Mutating an antibody against a bacterial glutaredoxin

The target is glutaredoxin from a Gammaproteobacteria bacterium: MQTKFKVVVYGTKWCIYCIAARRLLKNKKIKYENIIVSNANKRKELELLSGGKTVPQIFINSKPIGGFDQLLSLEENGFLESMLEKS

The starting antibody Fv, numbered sequentially along each chain, is: VH: EVQLVESGGGLVQPGGSLRLSCAASGFPFKIRSMHWVRQAPGKGLEWVAYINPRYGFTSYADSVKGRFTISADTSKNTAYLQMNSLRAEDTAVYYCARFNFSEEKKEPGSYWGQGTLVTVSS VL: DIQMTQSPSSLSASVGDRVTITCRASQSIGNYLAWYQQKPGKAPKLLIYSASKLASGVPSRFSGSRSGTDFTLTISSLQPEDFATYYCQQYFSTRLTFGQGTKVEIK

The two are predicted to dock like this:
Amino acid sequence: MQTKFKVVVYGTKWCIYCIAARRLLKNKKIKYENIIVSNANKRKELELLSGGKTVPQIFINSKPIGGFDQLLSLEENGFLESMLEKS
Amino acid sequence: EVQLVESGGGLVQPGGSLRLSCAASGFPFKIRSMHWVRQAPGKGLEWVAYINPRYGFTSYADSVKGRFTISADTSKNTAYLQMNSLRAEDTAVYYCARFNFSEEKKEPGSYWGQGTLVTVSS
Amino acid sequence: DIQMTQSPSSLSASVGDRVTITCRASQSIGNYLAWYQQKPGKAPKLLIYSASKLASGVPSRFSGSRSGTDFTLTISSLQPEDFATYYCQQYFSTRLTFGQGTKVEIK
Repeated sequence: MQTKFKVVVYGTKWCIYCIAARRLLKNKKIKYENIIVSNANKRKELELLSGGKTVPQIFINSKPIGGFDQLLSLEENGFLESMLEKS
Repeated sequence: EVQLVESGGGLVQPGGSLRLSCAASGFPFKIRSMHWVRQAPGKGLEWVAYINPRYGFTSYADSVKGRFTISADTSKNTAYLQMNSLRAEDTAVYYCARFNFSEEKKEPGSYWGQGTLVTVSS
Repeated sequence: DIQMTQSPSSLSASVGDRVTITCRASQSIGNYLAWYQQKPGKAPKLLIYSASKLASGVPSRFSGSRSGTDFTLTISSLQPEDFATYYCQQYFSTRLTFGQGTKVEIK
């Protein structure tokens, strides 16, 4: 995965948890790349990269952290900022 | 001082309904998430449900999905668990709980109520 | 969901013994693991958070460690008040999961 952003969100435009993930990142003023998974080949590729079958899938420093459940846990427990400082 | 108080437990027949409440006090009024965790007699802890009102996010254990609904009234600093289609295996002490494991913020901790007993028996 | 496999399910020990309890996560969860002590009729009490950090007011004989997806709670010298049931809990996800518990009994 090549990106100029520390955070990458793969998902769809109207998925409720994809919207929630983007809202969380915007509220925290964290820049991120938003990638729309538009076809079956891209979904299969995402599954291989992330180990997950659902959207959203979130990457921090090119490492998969999981979906919105995992992102929200990181934010609530105050670990999100420190994770972004690693790299 | 931080306090969580569950209420609403009792005896109910299979197929019945019950609504649990969890009132929070002593928190800064930014209570944004809450869990329900249950423990059947002589058994281990089982996570039941989660709500974060800020993001409109809820999630449920597979064992209760479709039957239980978690909600919150942030103006009352209170979370609720509506339990429908109750089964004998739902018999448990139900705890509401909040977790703060942040090292950067105020004291890390887990906050649990005293629990409320739900008994589902014919 | 993330499964937490806790062992042993029970153990018998004497005051002064070193006790070790383990949990294994079904996937990487980083250090997002807590250990709890629970006595009958009481809510769980936090002992360890972030895999190895001691909660406020918890005696230093309790310690936690991590190796990959394996997590260990150690009681260096068991005291009479330590006879209880212990649980690990992952919080990598808001969908929390607990180990099955370990009952520590007097022998």

All structures and changes in binding here are computed, not measured.

Is a variant with heavy R to E at position 54, F to Y at 57 and E to H at 104 predicted to outperform the parent, here the starting design? No, it is on par, so the parent stays. Heavy 54 hydrogen-bonds to target R23 through its backbone, which may be why the bond survives a charge reversal. In the same CDR-H2 loop, Y57 keeps an aromatic ring against target Y17, F68 and L72, though it leaves D69. In CDR-H3, H104 settles against target G78 and S82.

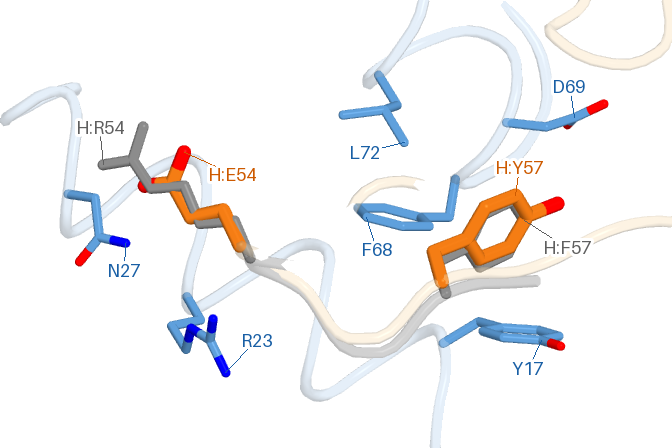
Heavy F57Y and R54E near target Y17, R23, F68 and L72, with old side chains gray, new ones orange and target residues blue. Only one of the repeated predictions is pictured each time, with dashes for its possible hydrogen bonds; a bond that most other predictions lack is treated as absent in the text.

Would heavy N to F at position 52, with S to K at 102, hurt binding? Yes, it is predicted to hurt badly, and no reliable bound structure emerges. In the parent, heavy N52 rests on target L72 and hydrogen-bonds to E76, while heavy S102 only grazes the target. Phenylalanine cannot make that bond, a plausible cause, although the two mutations are not separated.

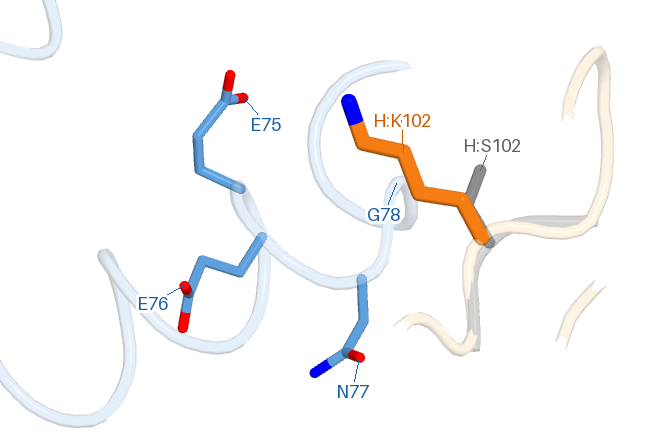
Heavy S102K beside target E76, N77 and G78.

Does heavy F to N at position 57 weaken or strengthen predicted binding? It weakens it greatly, leaving the antibody's placement uncertain. The parent's ring lies against target Y17, F68, D69 and L72. A small polar amide probably cannot cover this largely hydrophobic patch.

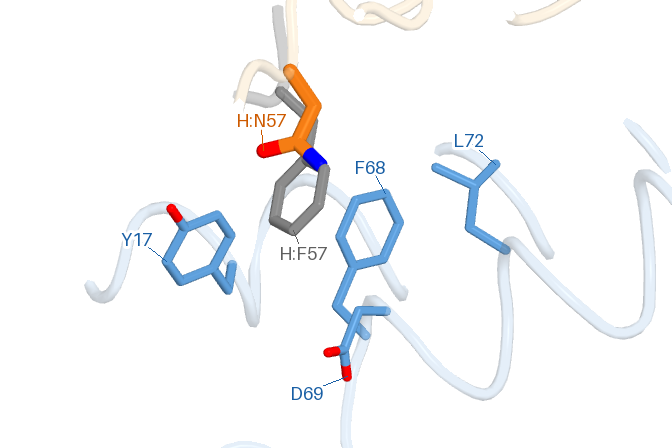
Heavy F57N with target Y17, F68, D69 and L72.

Would heavy N to M at position 52, Y to L at 55 and S to H at 102 make the binder better? Probably not; it looks far worse, with no dependable modelled complex. The variant gives up both the bond from heavy N52 to target E76 and the heavy Y55 ring, which lies on target R23, L24, F68 and L72. Either loss could matter, and H102 cannot be judged separately.

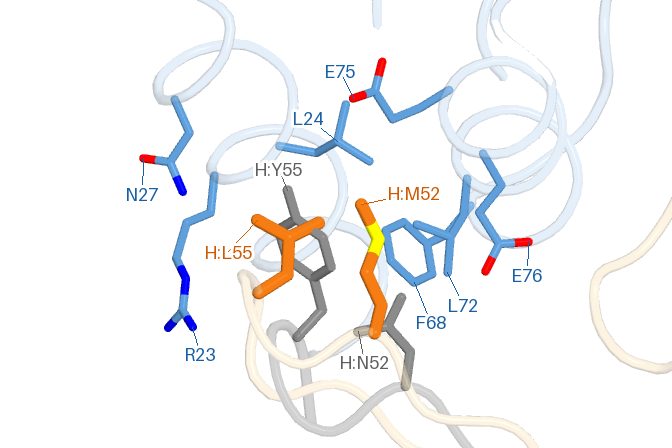
Heavy Y55L and N52M near target R23, L24, F68, L72 and E76.

Is heavy Y to I at position 55 expected to outperform the parent? No, it falls far short, and how it would dock is unclear. Isoleucine is hydrophobic but short and branched, so it probably cannot span the surface from target R23 and L24 to F68 and L72 as tyrosine does.

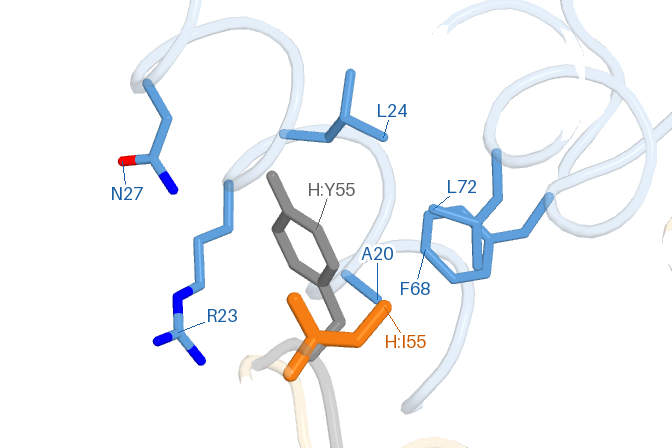
Heavy Y55I, laid onto the parent's pose, with target R23, L24, F68 and L72.

Would heavy N to T at position 52 hurt binding? Yes, the predicted loss is large, with no convincing bound arrangement. Threonine can donate a hydrogen bond, but it may lack the reach and shape that let asparagine bond to target E76 while resting on L72.

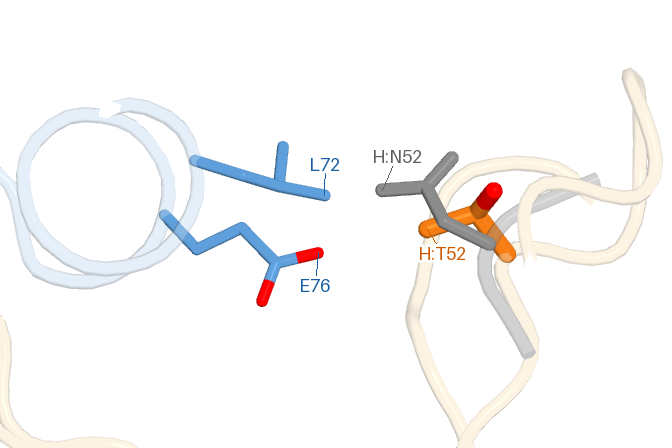
Heavy N52T, laid onto the parent's pose, with target L72 and E76.

Do heavy Y to F at position 50, F to L at 57 and S to I at 102 weaken or strengthen binding? They weaken it sharply in the prediction, which finds no settled complex. Heavy 50 loses the hydroxyl that bonds to target E76, and heavy 57 loses its ring against target Y17 and F68. The ring is a reasonable suspect given the asparagine result, but this trial does not isolate it.

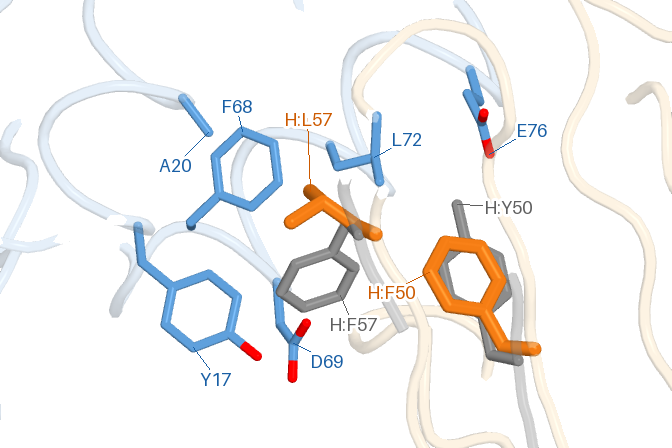
Heavy F57L and Y50F near target Y17, F68, L72 and E76.

Would heavy S to Q at position 33, with Y to I at 50, make the binder better? Probably not; predicted binding is worse. Both original residues hydrogen-bond to target E76. Now Q33, in CDR-H1, merely leans on it, I50 has no lasting contact, and heavy F101 leaves target N77. New hydrogen bonds from CDR-L3 to target D69 and S73 apparently do not compensate.

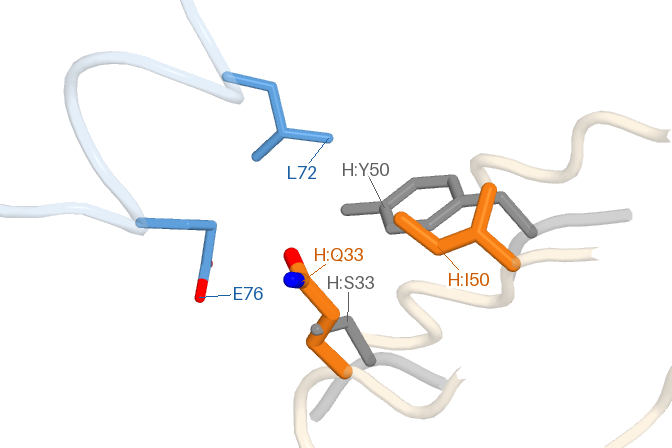
Heavy Y50I and S33Q beside target L72 and E76.

Is light S to T at position 93, with R to H at 95, predicted to beat the parent? No, it underperforms. In CDR-L3, S93 hydrogen-bonds to target Q70 and R95 lies against the acidic D69, whereas their replacements only brush the surface. Heavy F101 also loses its backbone bond to target N77, and heavy E104 comes near the like-charged target E81. Any of these shifts may contribute.

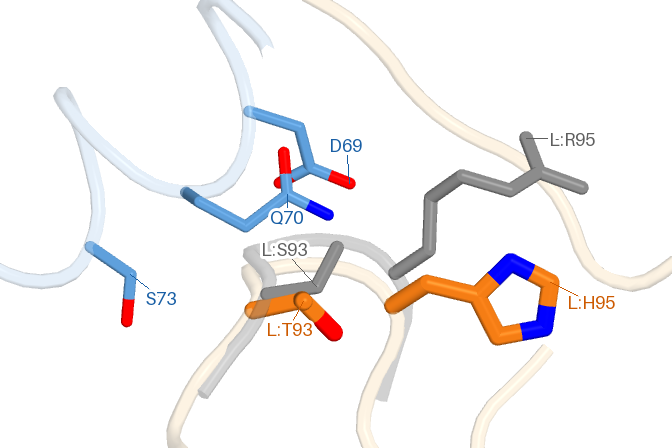
Light S93T and R95H with target D69, Q70 and S73.

Would heavy F to E at position 57 hurt binding? Yes, severely by prediction, and no trustworthy complex forms. Glutamate puts a negative charge where the ring meets target Y17, F68 and L72, next to the acidic D69. Lost packing and repulsion are both plausible causes.

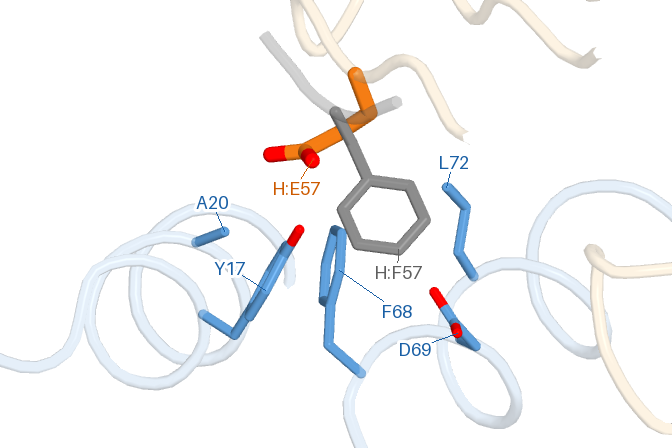
Heavy F57E among target Y17, F68, D69 and L72.

Do light Y to W at position 91 and T to V at 94 weaken or strengthen binding? Neither; the prediction is steady, and the parent stays. Like tyrosine, W91 lies on target N77 and F79 and bonds to S73 through its backbone. V94 loses threonine's side-chain bond to target D69 but packs there and keeps the bond between their backbones. The similar shapes seem to preserve the fit, despite some reshuffled heavy-chain contacts.

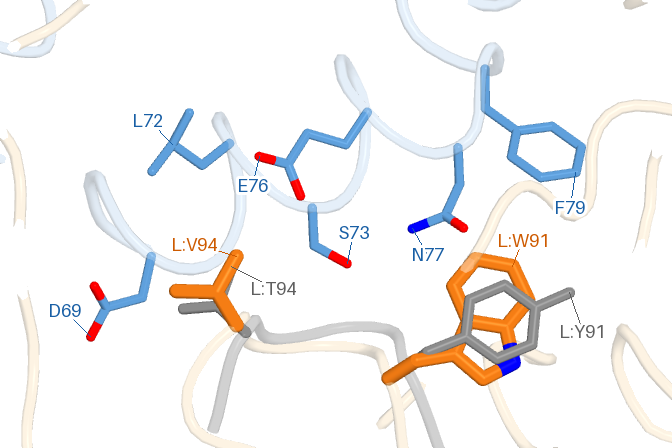
Light T94V and Y91W near target D69, S73, N77 and F79.

Would heavy Y to F at position 50 alone make the binder better? Probably not; predicted binding looks unchanged, and the mutation is not kept. The ring stays on target L72 but loses contact with E76, and heavy F101 leaves target N77. CDR-L3 gains hydrogen bonds to target D69, S73 and N77, which may offset this. The hydroxyl seems dispensable, pointing to the other mutations in the earlier trio containing F50.

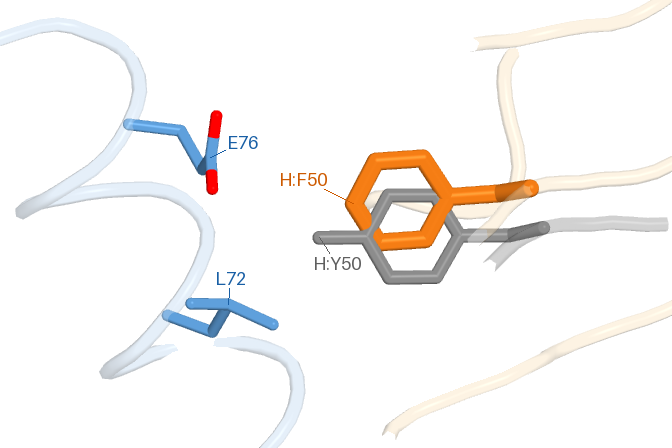
Heavy Y50F beside target L72 and E76.

Is heavy N to Y at position 52 expected to outperform the parent? No, it does worse. Tyrosine packs on target L72 and E76 without asparagine's hydrogen bond. Its bulk may also displace its neighbours: heavy Y55 leaves target L72 and bonds to N27, while heavy F57 loses its contact with target D69 and light T94 its side-chain bond there.

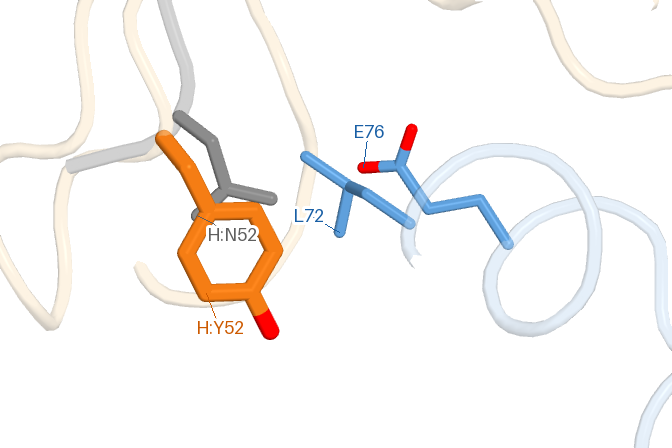
Heavy N52Y with target L72 and E76.

Would light Y to A at position 32 hurt binding? No, it is actually predicted to help, and this variant becomes the parent. The CDR-L1 tyrosine lies on target L74 and F79. Alanine touches only F79, but light N31 now reaches F79 too, and light F92 meets target L74. Removing the ring may let these neighbours settle closer, outweighing the loss of heavy F101's backbone bond to target N77.

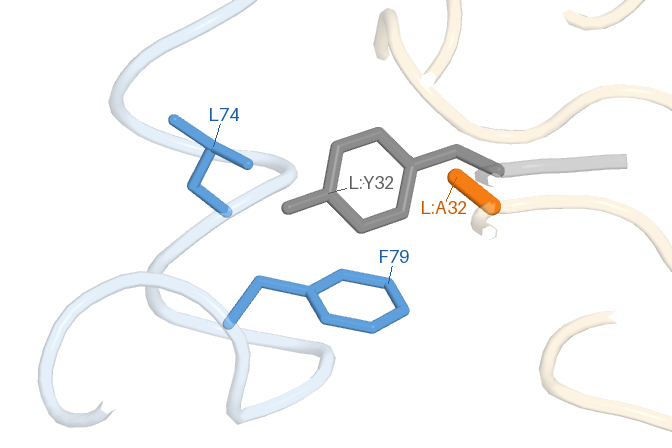
Light Y32A beside target L74 and F79.

Do light N to D at position 31 and T to V at 94 weaken or strengthen binding? They strengthen it in the prediction, and both are carried forward. D31 stays on target F79. In this parent, light T94 rests on target D69, L72 and S73 without hydrogen bonding; valine keeps that packing and restores the backbone bond with D69. Heavy F101 regains its bond to target N77. Valine may suit the nonpolar L72, but it brought no gain alongside light W91, and neither mutation is isolated here.

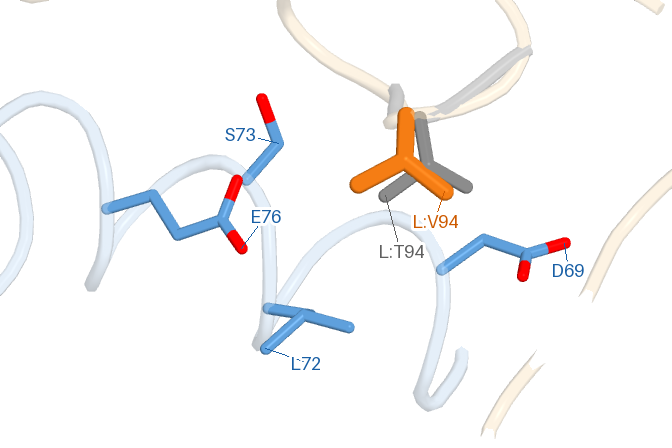
Light T94V with target D69, L72 and S73.

Would heavy N to Q at position 100, heavy E to P at 103 and light G to I at 30 make the binder better? Probably, yes; predicted binding improves, and this becomes the parent. Light I30 adds hydrophobic packing on target F79, where glycine has no stable contact. Heavy Q100, like asparagine, only skims the target, and heavy 103 stays clear of it before and after. Isoleucine offers the most visible explanation, though proline might stiffen CDR-H3, and the credit cannot be divided.

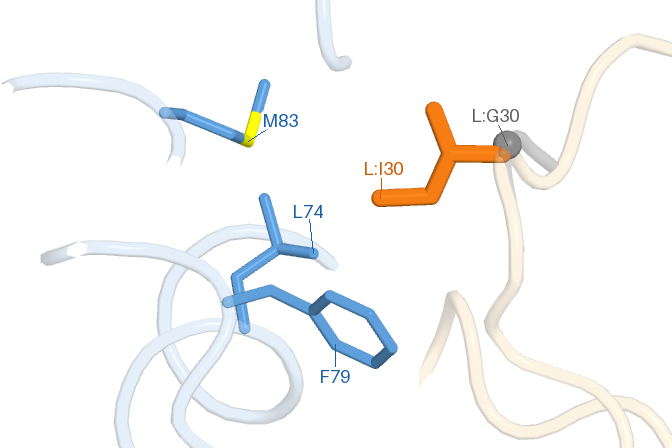
Light G30I near target L74, F79 and M83.

Is heavy S to L at position 102, with light S to G at 93, predicted to outperform the parent? No, it underperforms and is dropped. L102 extends serine's contact with target N77 to E76, while G93 trades packing on target Q70 for a backbone bond to S73. However, the backbone bonds from heavy F101 to target N77 and from light V94 to target D69 disappear, suggesting that both loops sit less well.

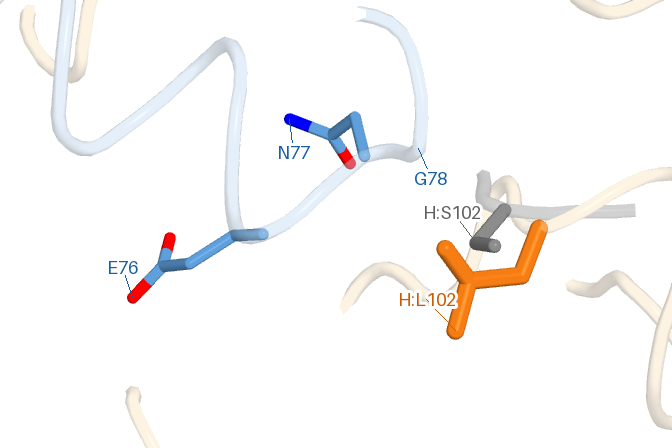
Heavy S102L beside target E76, N77 and G78.

Would heavy Y to H at position 55, heavy F to L at 57 and light S to L at 50 hurt binding? Yes, the predicted damage is large. Of the broad target patch under the two original rings, H55 retains only L24 and L57 only F68. The bonds from heavy S33 to target E76 and from heavy R54 to target R23 also vanish. Light L50, in CDR-L2, presses on target F79 more than serine does, apparently too little to compensate.

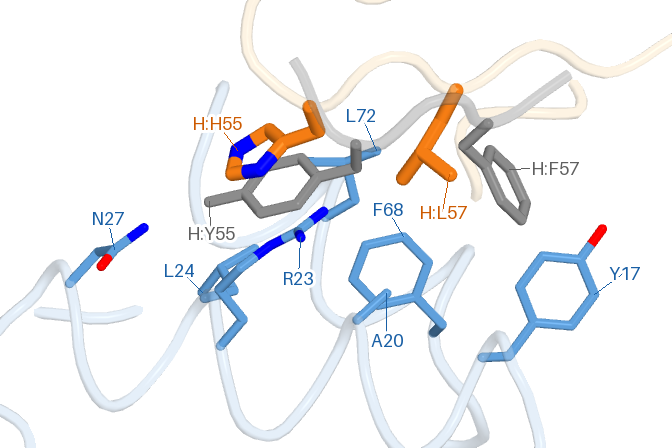
Heavy Y55H and F57L near target Y17, R23, L24, F68 and L72.

The best design overall carries light G30I, N31D, Y32A and T94V with heavy N100Q and E103P. It is predicted to bind far better than the start, with a confidently modelled interface.

Its sequence is: VH: EVQLVESGGGLVQPGGSLRLSCAASGFPFKIRSMHWVRQAPGKGLEWVAYINPRYGFTSYADSVKGRFTISADTSKNTAYLQMNSLRAEDTAVYYCARFQFSPEKKEPGSYWGQGTLVTVSS VL: DIQMTQSPSSLSASVGDRVTITCRASQSIIDALAWYQQKPGKAPKLLIYSASKLASGVPSRFSGSRSGTDFTLTISSLQPEDFATYYCQQYFSVRLTFGQGTKVEIK

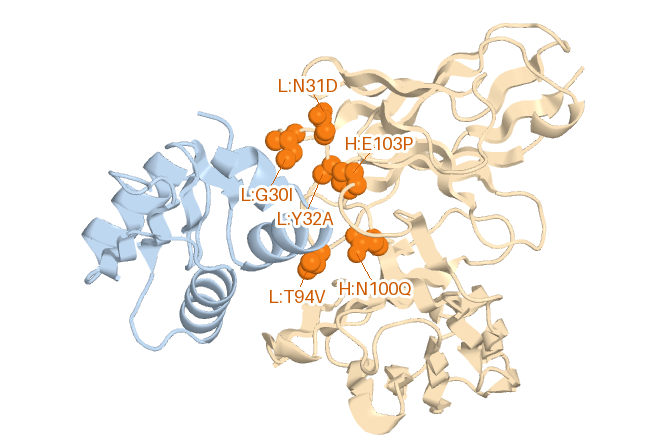
The final complex, with the target pale blue, the binder pale orange and side chains that differ from the start as orange spheres.

What does this target want from a binder? The predictions favor large aromatic rings at heavy 55 and 57, covering the largely hydrophobic patch of target Y17, L24, F68 and L72. Smaller or charged replacements are best avoided there. Target E76 is best met by small hydrogen-bond donors, heavy N52 and probably S33; every variant replacing N52 fares worse. Heavy 50 appears to need its ring more than its hydroxyl.

On the light chain, the predictions favor small alanine over tyrosine at 32, with I30, D31 and an aromatic residue at 91 gathered around target F79. They also favor keeping light S93 and R95 against target Q70 and D69, and a compact residue such as valine at light 94, whose backbone bonds with D69. Extra contacts are a poor trade when they disturb the packing and hydrogen bonds already holding these loops in place.